Client: The target is a DUF4890 domain-containing protein: MNKISLFVIAVMLLSVSANAQGGMQRRTVEERVAAAHQKIDSAFKPDAAKFEKIDAAFTTYYKASDKVREELMSGGGRPDREVMQAKMLPLTEARDKDLKAAFGEADFKKFKEEVEPALNPRRGGPGGPGGRP

The starting nanobody, numbered sequentially along its chain, is: QLQLVESGGGLVQPGGSLRLSCEASGFTFSKIWMAWYRQAPGKQRELVAFIFTTRAAIYADSVKGRFTISRDNAKNTVYLQMNSLRPEDTAIYYCAKVAFRDGRLDVDYWGKGTPVTVSS

Backbone model:
Amino acid sequence: MNKISLFVIAVMLLSVSANAQGGMQRRTVEERVAAAHQKIDSAFKPDAAKFEKIDAAFTTYYKASDKVREELMSGGGRPDREVMQAKMLPLTEARDKDLKAAFGEADFKKFKEEVEPALNPRRGGPGGPGGRP
Amino acid sequence: QLQLVESGGGLVQPGGSLRLSCEASGFTFSKIWMAWYRQAPGKQRELVAFIFTTRAAIYADSVKGRFTISRDNAKNTVYLQMNSLRPEDTAIYYCAKVAFRDGRLDVDYWGKGTPVTVSS
């Protein structure tokens, strides 16, 4: 029974990869929150109450980020980088305000310096400098 | 053997409540992430709720505020408390052990599912 379940999961993972329409499918909000959660747990070990606030801040941020991307991609083109960055800045500021309140100043500084860069693999993925996908 | 066994599904009227349970065996339960998924007739399986080892939880928008996921590590059990049930909550509910690999939530094990029908 469980051997069959493991095989089905492996087939399902391969199917998802094969169904990527010419590239990697975008991660869900939940997957992005899980990535942040795992790295924050590794760095800080917050209790459940603190994690609730942290996970809520990231959930809000990633949902709002998706809405901005959807808005800018209406009509099917790739959005202008400078416009995207300008629209994202207030979302990052709102997220960071909530994170600073949850972490406190010292841990928030450590988060910005040590954890946040790892959450943006596009720029410097684990494979090395320049991390091309 | 690794096993996930769901229980607590059934027929309920709109506005009612159900509590689903999923007993896990063969895992180091306190160290695994657990989730509930559901599959409505004619639809793809979707995430309902997800719980970390820290007991923090993430919910699908459609159930937030009505459903609560929790875990009891002493009993190797994950729960889904479903309140204010609606006809659109009708589905087979699956317990899942979830892994996080390469930025993806991958289901390593599925339970067999427990059906939930919300109908008057």

Consultant: All the structures and outcomes here are computed predictions, untested by experiment.

Client: The binder's Ile58 rests against target Glu30 and Val33, while its Val107 has no steady contact. Is binding worse or better with I58L and V107L?

Consultant: Better, as predicted by the model, so this variant becomes the incumbent, the design later mutations build on. Leu58 keeps the same helical partners, and Leu107 grazes target Leu6. The pose shifts, bringing binder Ala56 against target Phe51 and binder Trp110 against target Leu6. Added hydrophobic packing may help, but neither mutation can be credited alone.

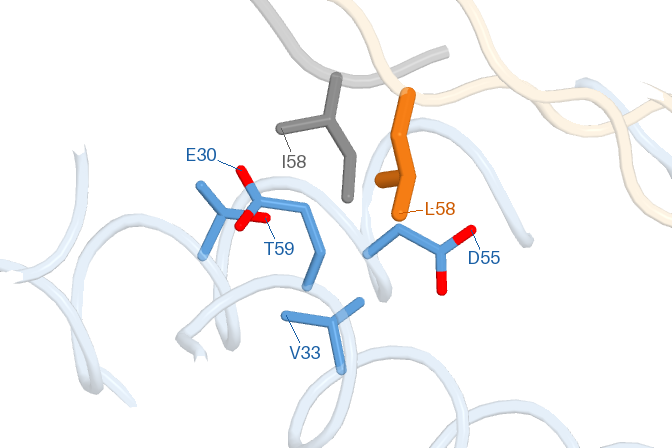
I58L, with the old side chain gray, the new one orange, and target Glu30, Val33, Asp55 and Thr59 blue. Here and below, any dashes link polar atoms that lie close in one sampled model; some don't hold up in repeat predictions, and the text doesn't count them.

Client: Binder Phe100, in CDR3, lies on target Ala34, Ala35 and Gln38, while binder Asp106 has no regular partner. Is the F100H, D106V variant worth pursuing?

Consultant: No, it is predicted to bind worse. His100 keeps Ala35 and hydrogen-bonds to Gln38 but loses Ala34, and Val106 brushes target Leu13. Binder Trp110 leaves target Leu6, and binder Lys64 nears the like-charged target Lys63. Lost packing or repulsion could be responsible.

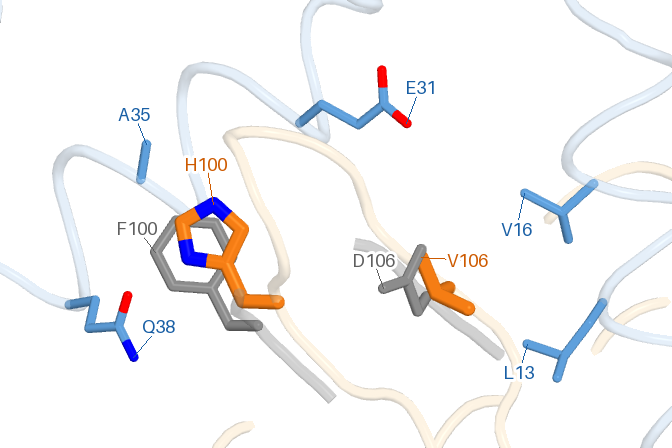
F100H and D106V, with target Leu13, Ala35 and Gln38.

Client: Binder Arg55 just reaches target Ala48, and binder Phe100 and Asp106 are as before. How would you characterise the impact of R55G, F100L and D106E on the bound state?

Consultant: The modelled bound state is stabilised, and all three carry forward. Leu100 covers target Ala34 and Ala35, while Gly55 and Glu106 make no steady contact. Binder Phe50 gains target Ala34, though binder Thr54 loses its packing and hydrogen bond with target His37. Leucine plausibly suits the small nonpolar alanine patch, but its contribution isn't isolated.

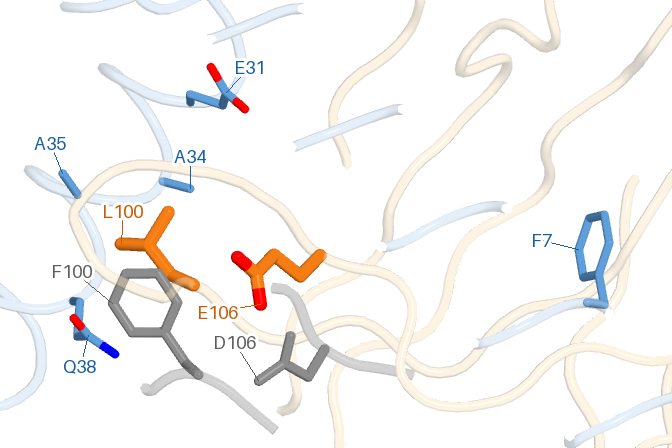
F100L and D106E, with target Ala34, Ala35 and Gln38.

Client: Binder Phe52 sits against target Ala34 and His37, and binder Ala56 against target Phe51. Binder Leu107 skims target Phe7, Val11 and Met12. What's the likely effect of F52Q, A56S and L107V?

Consultant: Likely a large loss in binding. No reliable pose emerges, so there are no new contacts to read. Each mutation reduces hydrophobic surface, and this variant alone cannot show which matters.

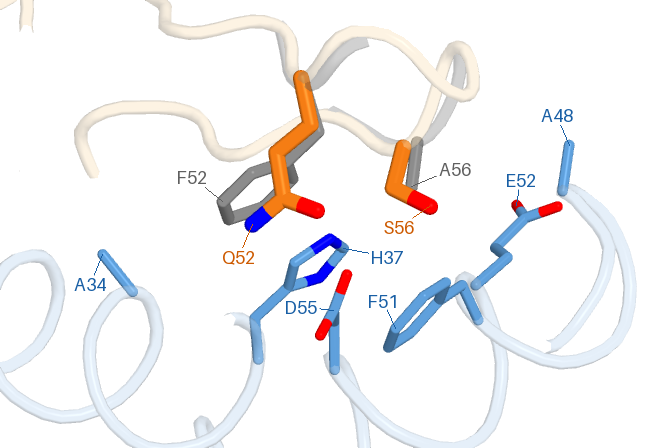
F52Q and A56S overlaid on the earlier pose, with target Ala34, His37 and Phe51.

Client: Binder Leu105 leans on target Glu31 and hydrogen-bonds to it through the backbone. Is the L105K variant going to bind worse?

Consultant: Yes, far worse in the prediction, with no dependable placement. Lysine might seem a good match for glutamate, but this position probably needs leucine's branched hydrocarbon against the nonpolar stem of that side chain.

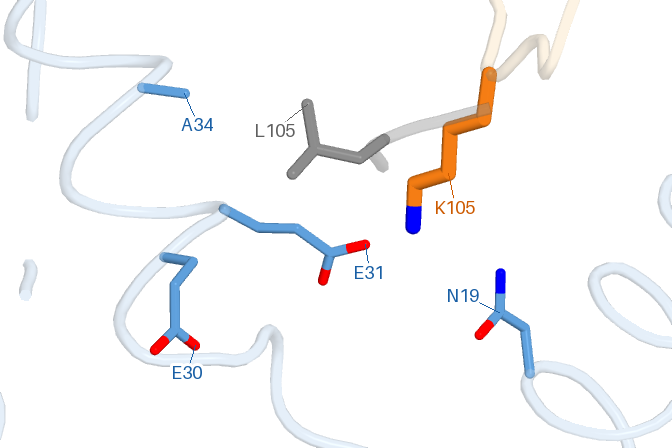
L105K overlaid on the earlier pose, with target Glu30, Glu31 and Ala34.

Client: Binder Phe52, in CDR2, contacts target Ala34 and His37. Is binding worse or better with F52H?

Consultant: Predicted binding is much worse, and the complex has no trustworthy arrangement. Histidine keeps a ring, but a smaller, more polar one, which probably covers this face of the helix poorly.

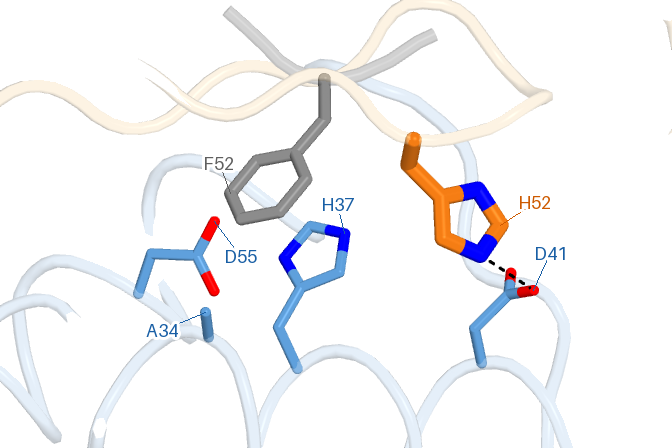
F52H, with target Ala34, His37, Asp41 and Asp55.

Client: Binder Tyr109, in CDR3, has no lasting contact with the target. Is the Y109M variant worth pursuing?

Consultant: No, it is expected to bind worse. Met109 has no steady partner either, but the pose shifts and binder Ala56 loses target Phe51. Direct contacts don't explain this; the tyrosine may support the loop's shape.

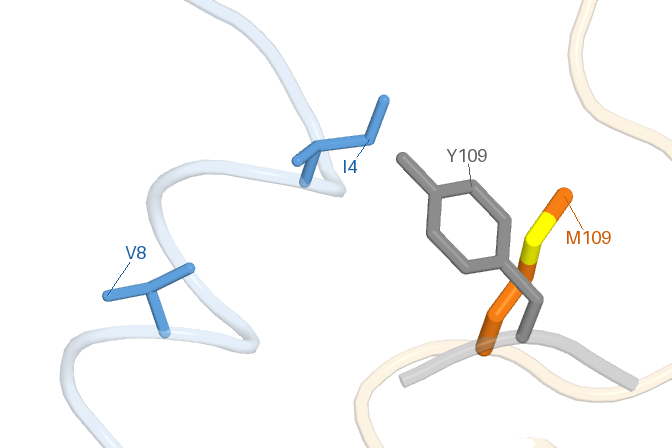
Y109M, with target Ile4 and Val8.

Client: Binder Arg104 lies along target Arg27 and Glu31, forming a salt bridge with the latter. Binder Gly103 grazes both, and binder Phe52 still meets target Ala34 and His37. How do F52Q, G103E and R104P affect the bound state?

Consultant: It is strongly destabilised in the model, leaving no credible pose. Proline removes the salt bridge and constrains the backbone, glutamate adds negative charge near target Glu31, and the ring at binder position 52 is gone. Any of these could contribute.

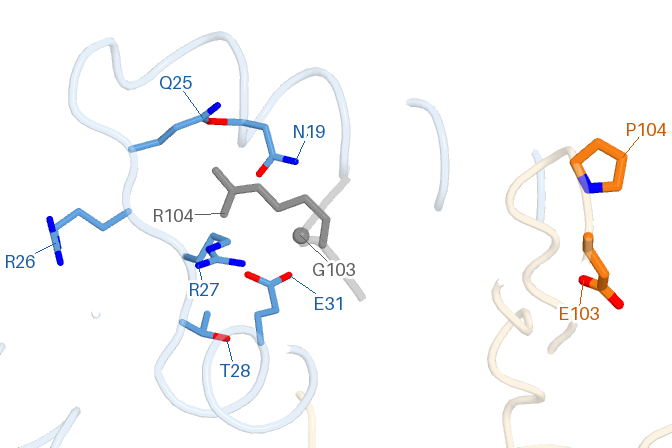
R104P and G103E overlaid on the earlier pose, with target Gln25, Arg27 and Glu31.

Client: Binder Thr54 touches target Phe51, and binder Leu58 touches target Val33. What's the likely effect of T54W and L58N?

Consultant: Likely a large loss in binding, with the nanobody's position left uncertain. Tryptophan may be too bulky, or asparagine too polar for a valine partner; the effects can't be separated.

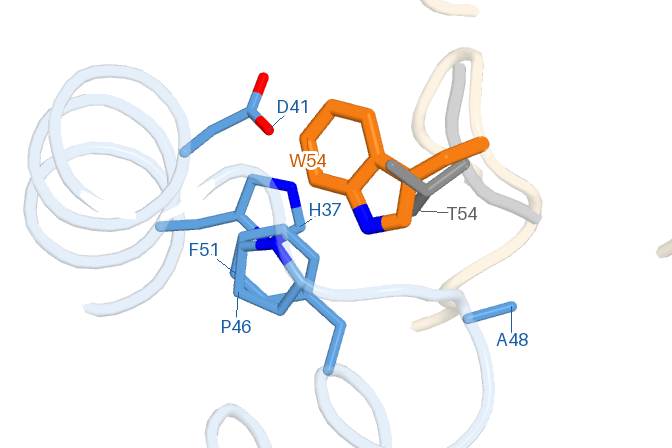
T54W overlaid on the earlier pose, with target His37, Ala48 and Phe51.

Client: Binder Ala56, in CDR2, rests on target Phe51. Is the A56S variant going to bind worse?

Consultant: No, it is predicted to bind better and becomes the incumbent. Ser56 trades that contact for a hydrogen bond to target Asp55, and in the shifted pose binder Phe52 also reaches Asp55. The hydroxyl probably helps by pairing with the carboxylate while adding little bulk. That makes serine an unlikely culprit in the earlier loss alongside F52Q and L107V.

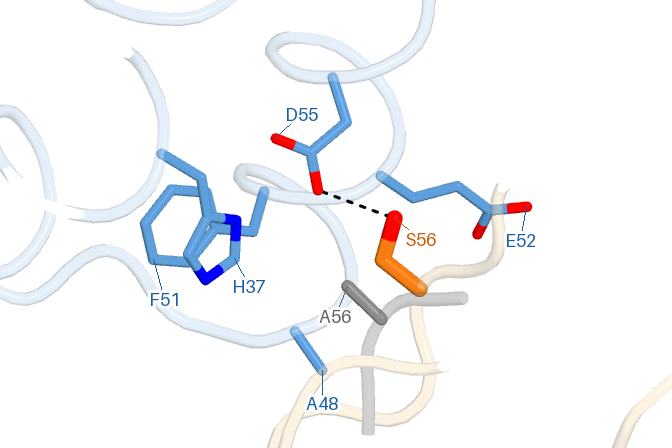
A56S, with target His37, Phe51 and Asp55.

Client: Binder Phe52 now contacts target Ala34, His37 and Asp55. Is binding worse or better with F52Y?

Consultant: Far worse, by the prediction. Tyr52 keeps Ala34 and His37 but loses Asp55 as the pose moves. The only addition is a hydroxyl, which suggests the site has little room for it or buries it unfavourably.

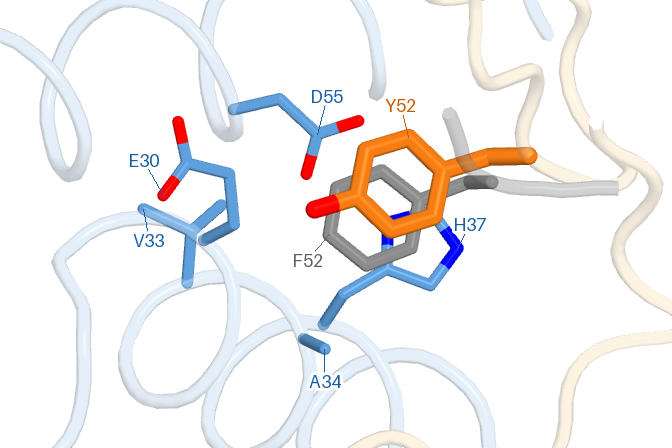
F52Y, with target Ala34, His37 and Asp55.

Client: In the incumbent, neither Ser30 in CDR1 nor Leu107 in CDR3 steadily touches the target. Is the S30G, L107V variant worth pursuing?

Consultant: Not for binding, which is predicted to be about the same, so the incumbent stays. The pose shifts, but neither new residue finds a steady partner, which probably explains the tolerance.

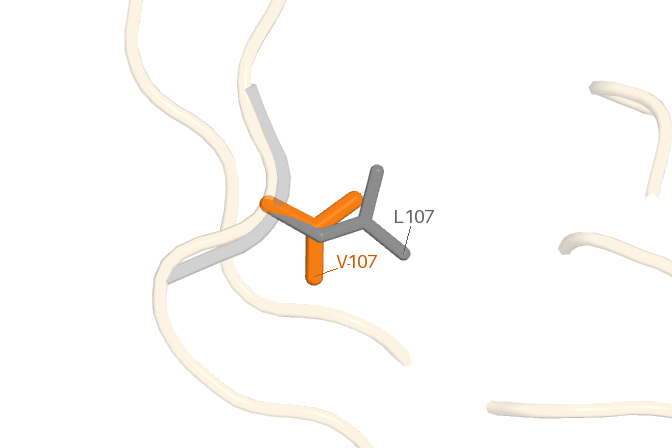
L107V, with no target residue close enough to draw.

Client: How would you characterise the impact of F52V, which replaces the binder's ring against target Ala34, His37 and Asp55?

Consultant: The computed bound state is greatly destabilised, with no convincing placement. Valine is hydrophobic but short, so the site seems to need phenylalanine's reach and flat face too.

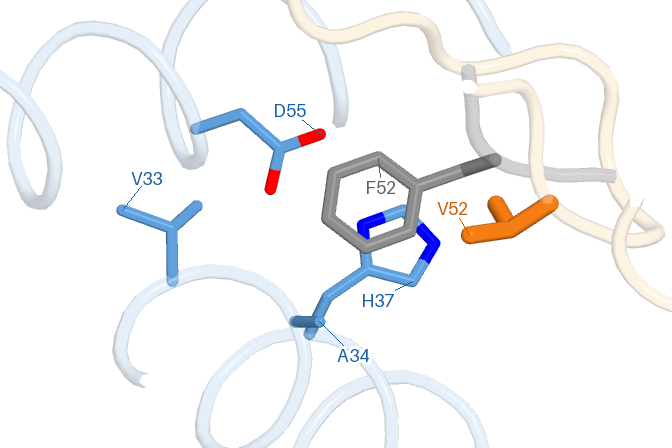
F52V, with target Val33, Ala34, His37 and Asp55.

Client: Starting from those same Phe52 contacts, what's the likely effect of F52Q alone?

Consultant: Likely a large loss in binding, again without a reliable pose. Glutamine has length, but its flexible polar chain is presumably a poor substitute for the ring. This mutation could be enough to explain the losses in both earlier variants containing it.

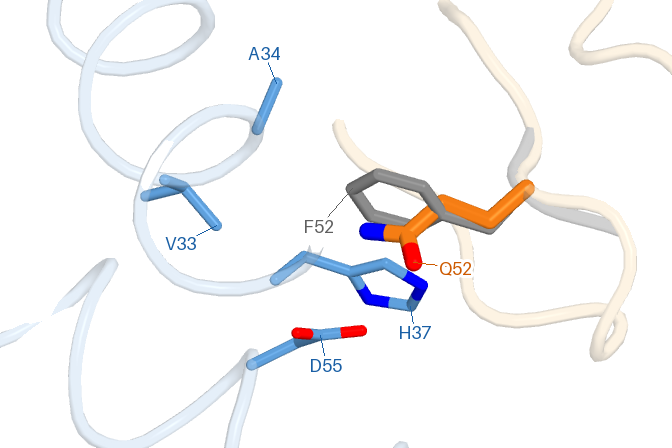
F52Q overlaid on the earlier pose, with target Ala34, His37 and Asp55.

Client: Binder Leu105 now lies against target Glu30 and Glu31, keeping its backbone hydrogen bond to Glu31. Is the L105D variant going to bind worse?

Consultant: Yes, predicted binding is far worse, and no clear arrangement emerges. Aspartate offers less packing surface and probably repels the glutamates. Since lysine also fares badly, losing the nonpolar side chain is the likelier common cause.

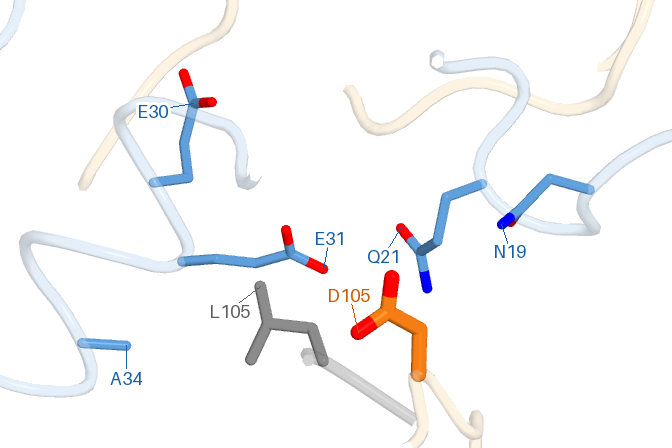
L105D overlaid on the earlier pose, with target Glu30, Glu31 and Ala34.

Client: Binder Arg104 hydrogen-bonds to the backbone of target Gln25, lies along Arg27 and Glu31, and forms a salt bridge with Glu31. Binder Phe52 meets target Ala34, His37 and Asp55. Is binding worse or better with F52T and R104L?

Consultant: Much worse in the model, which cannot place the nanobody confidently. Leucine cannot make arginine's polar interactions, but losing Phe52 may be sufficient, so the cost of R104L is unknown.

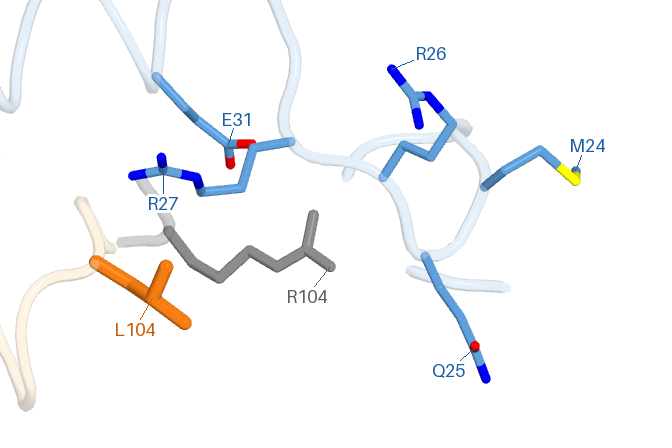
R104L overlaid on the earlier pose, with target Gln25, Arg27 and Glu31.

Client: Binder Glu106 has no steady target contact. Is the E106Q variant worth pursuing?

Consultant: Not for binding; the prediction is essentially unchanged, and the incumbent stays. The pose shifts, but Gln106 also lacks a partner, so the charge here appears to matter little.

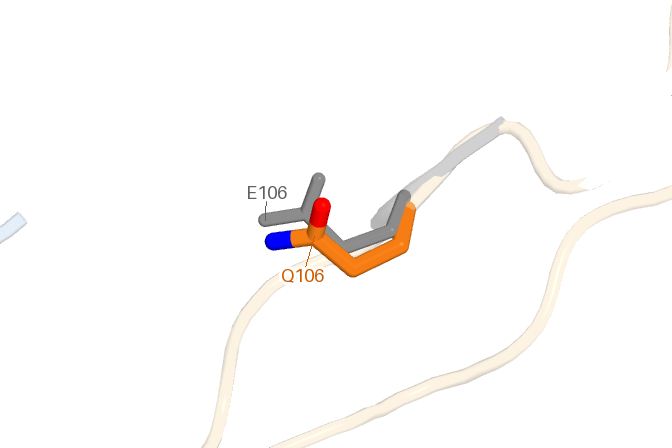
E106Q, with no target residue near enough to show.

Client: Which design comes out best overall?

Consultant: The incumbent carrying R55G, A56S, I58L, F100L, D106E and V107L. It is predicted to bind far better than the start, with moderate confidence in the modelled interface. Its sequence is: QLQLVESGGGLVQPGGSLRLSCEASGFTFSKIWMAWYRQAPGKQRELVAFIFTTGSALYADSVKGRFTISRDNAKNTVYLQMNSLRPEDTAIYYCAKVALRDGRLELDYWGKGTPVTVSS

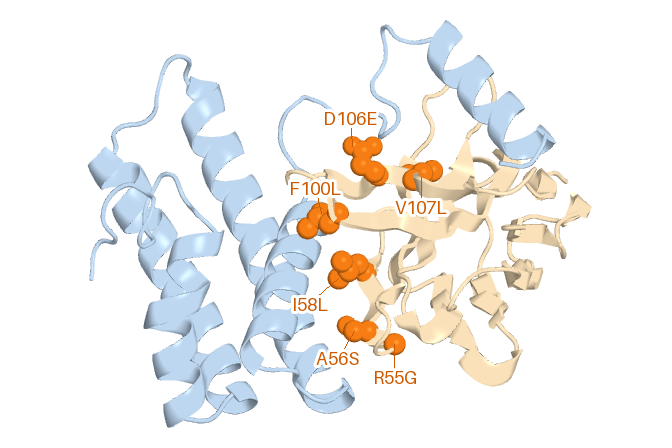
The whole final complex, with the target pale blue, the binder pale orange, and side chains that differ from the start as orange spheres.

Client: What does this target want from a binder?

Consultant: The predictions favour close nonpolar packing along the target helix from Glu30 to His37, with polar partners around it. The clearest requirements are binder Phe52, against target Ala34, His37 and Asp55, and binder Leu105, against target Glu30 and Glu31. Binder position 56 favours serine, a small hydrogen-bond donor for target Asp55.

Leucines at binder positions 58 and 100 suit the same helix, though both arrive with other mutations. Binder Arg104 looks worth keeping for its salt bridge to target Glu31, but is never changed alone. The binder's Trp33, Leu47, Phe50 and Thr54 add packing, and its Asp61 pairs with target Lys63, with their individual importance untested.

The predictions argue against replacing the binder's Phe52, even with tyrosine or histidine, and against either charge at its position 105. Binder positions 30, 106 and 107 tolerate the modest changes S30G, E106Q and L107V, but Y109M warns that a residue without steady target contact is not always free to change.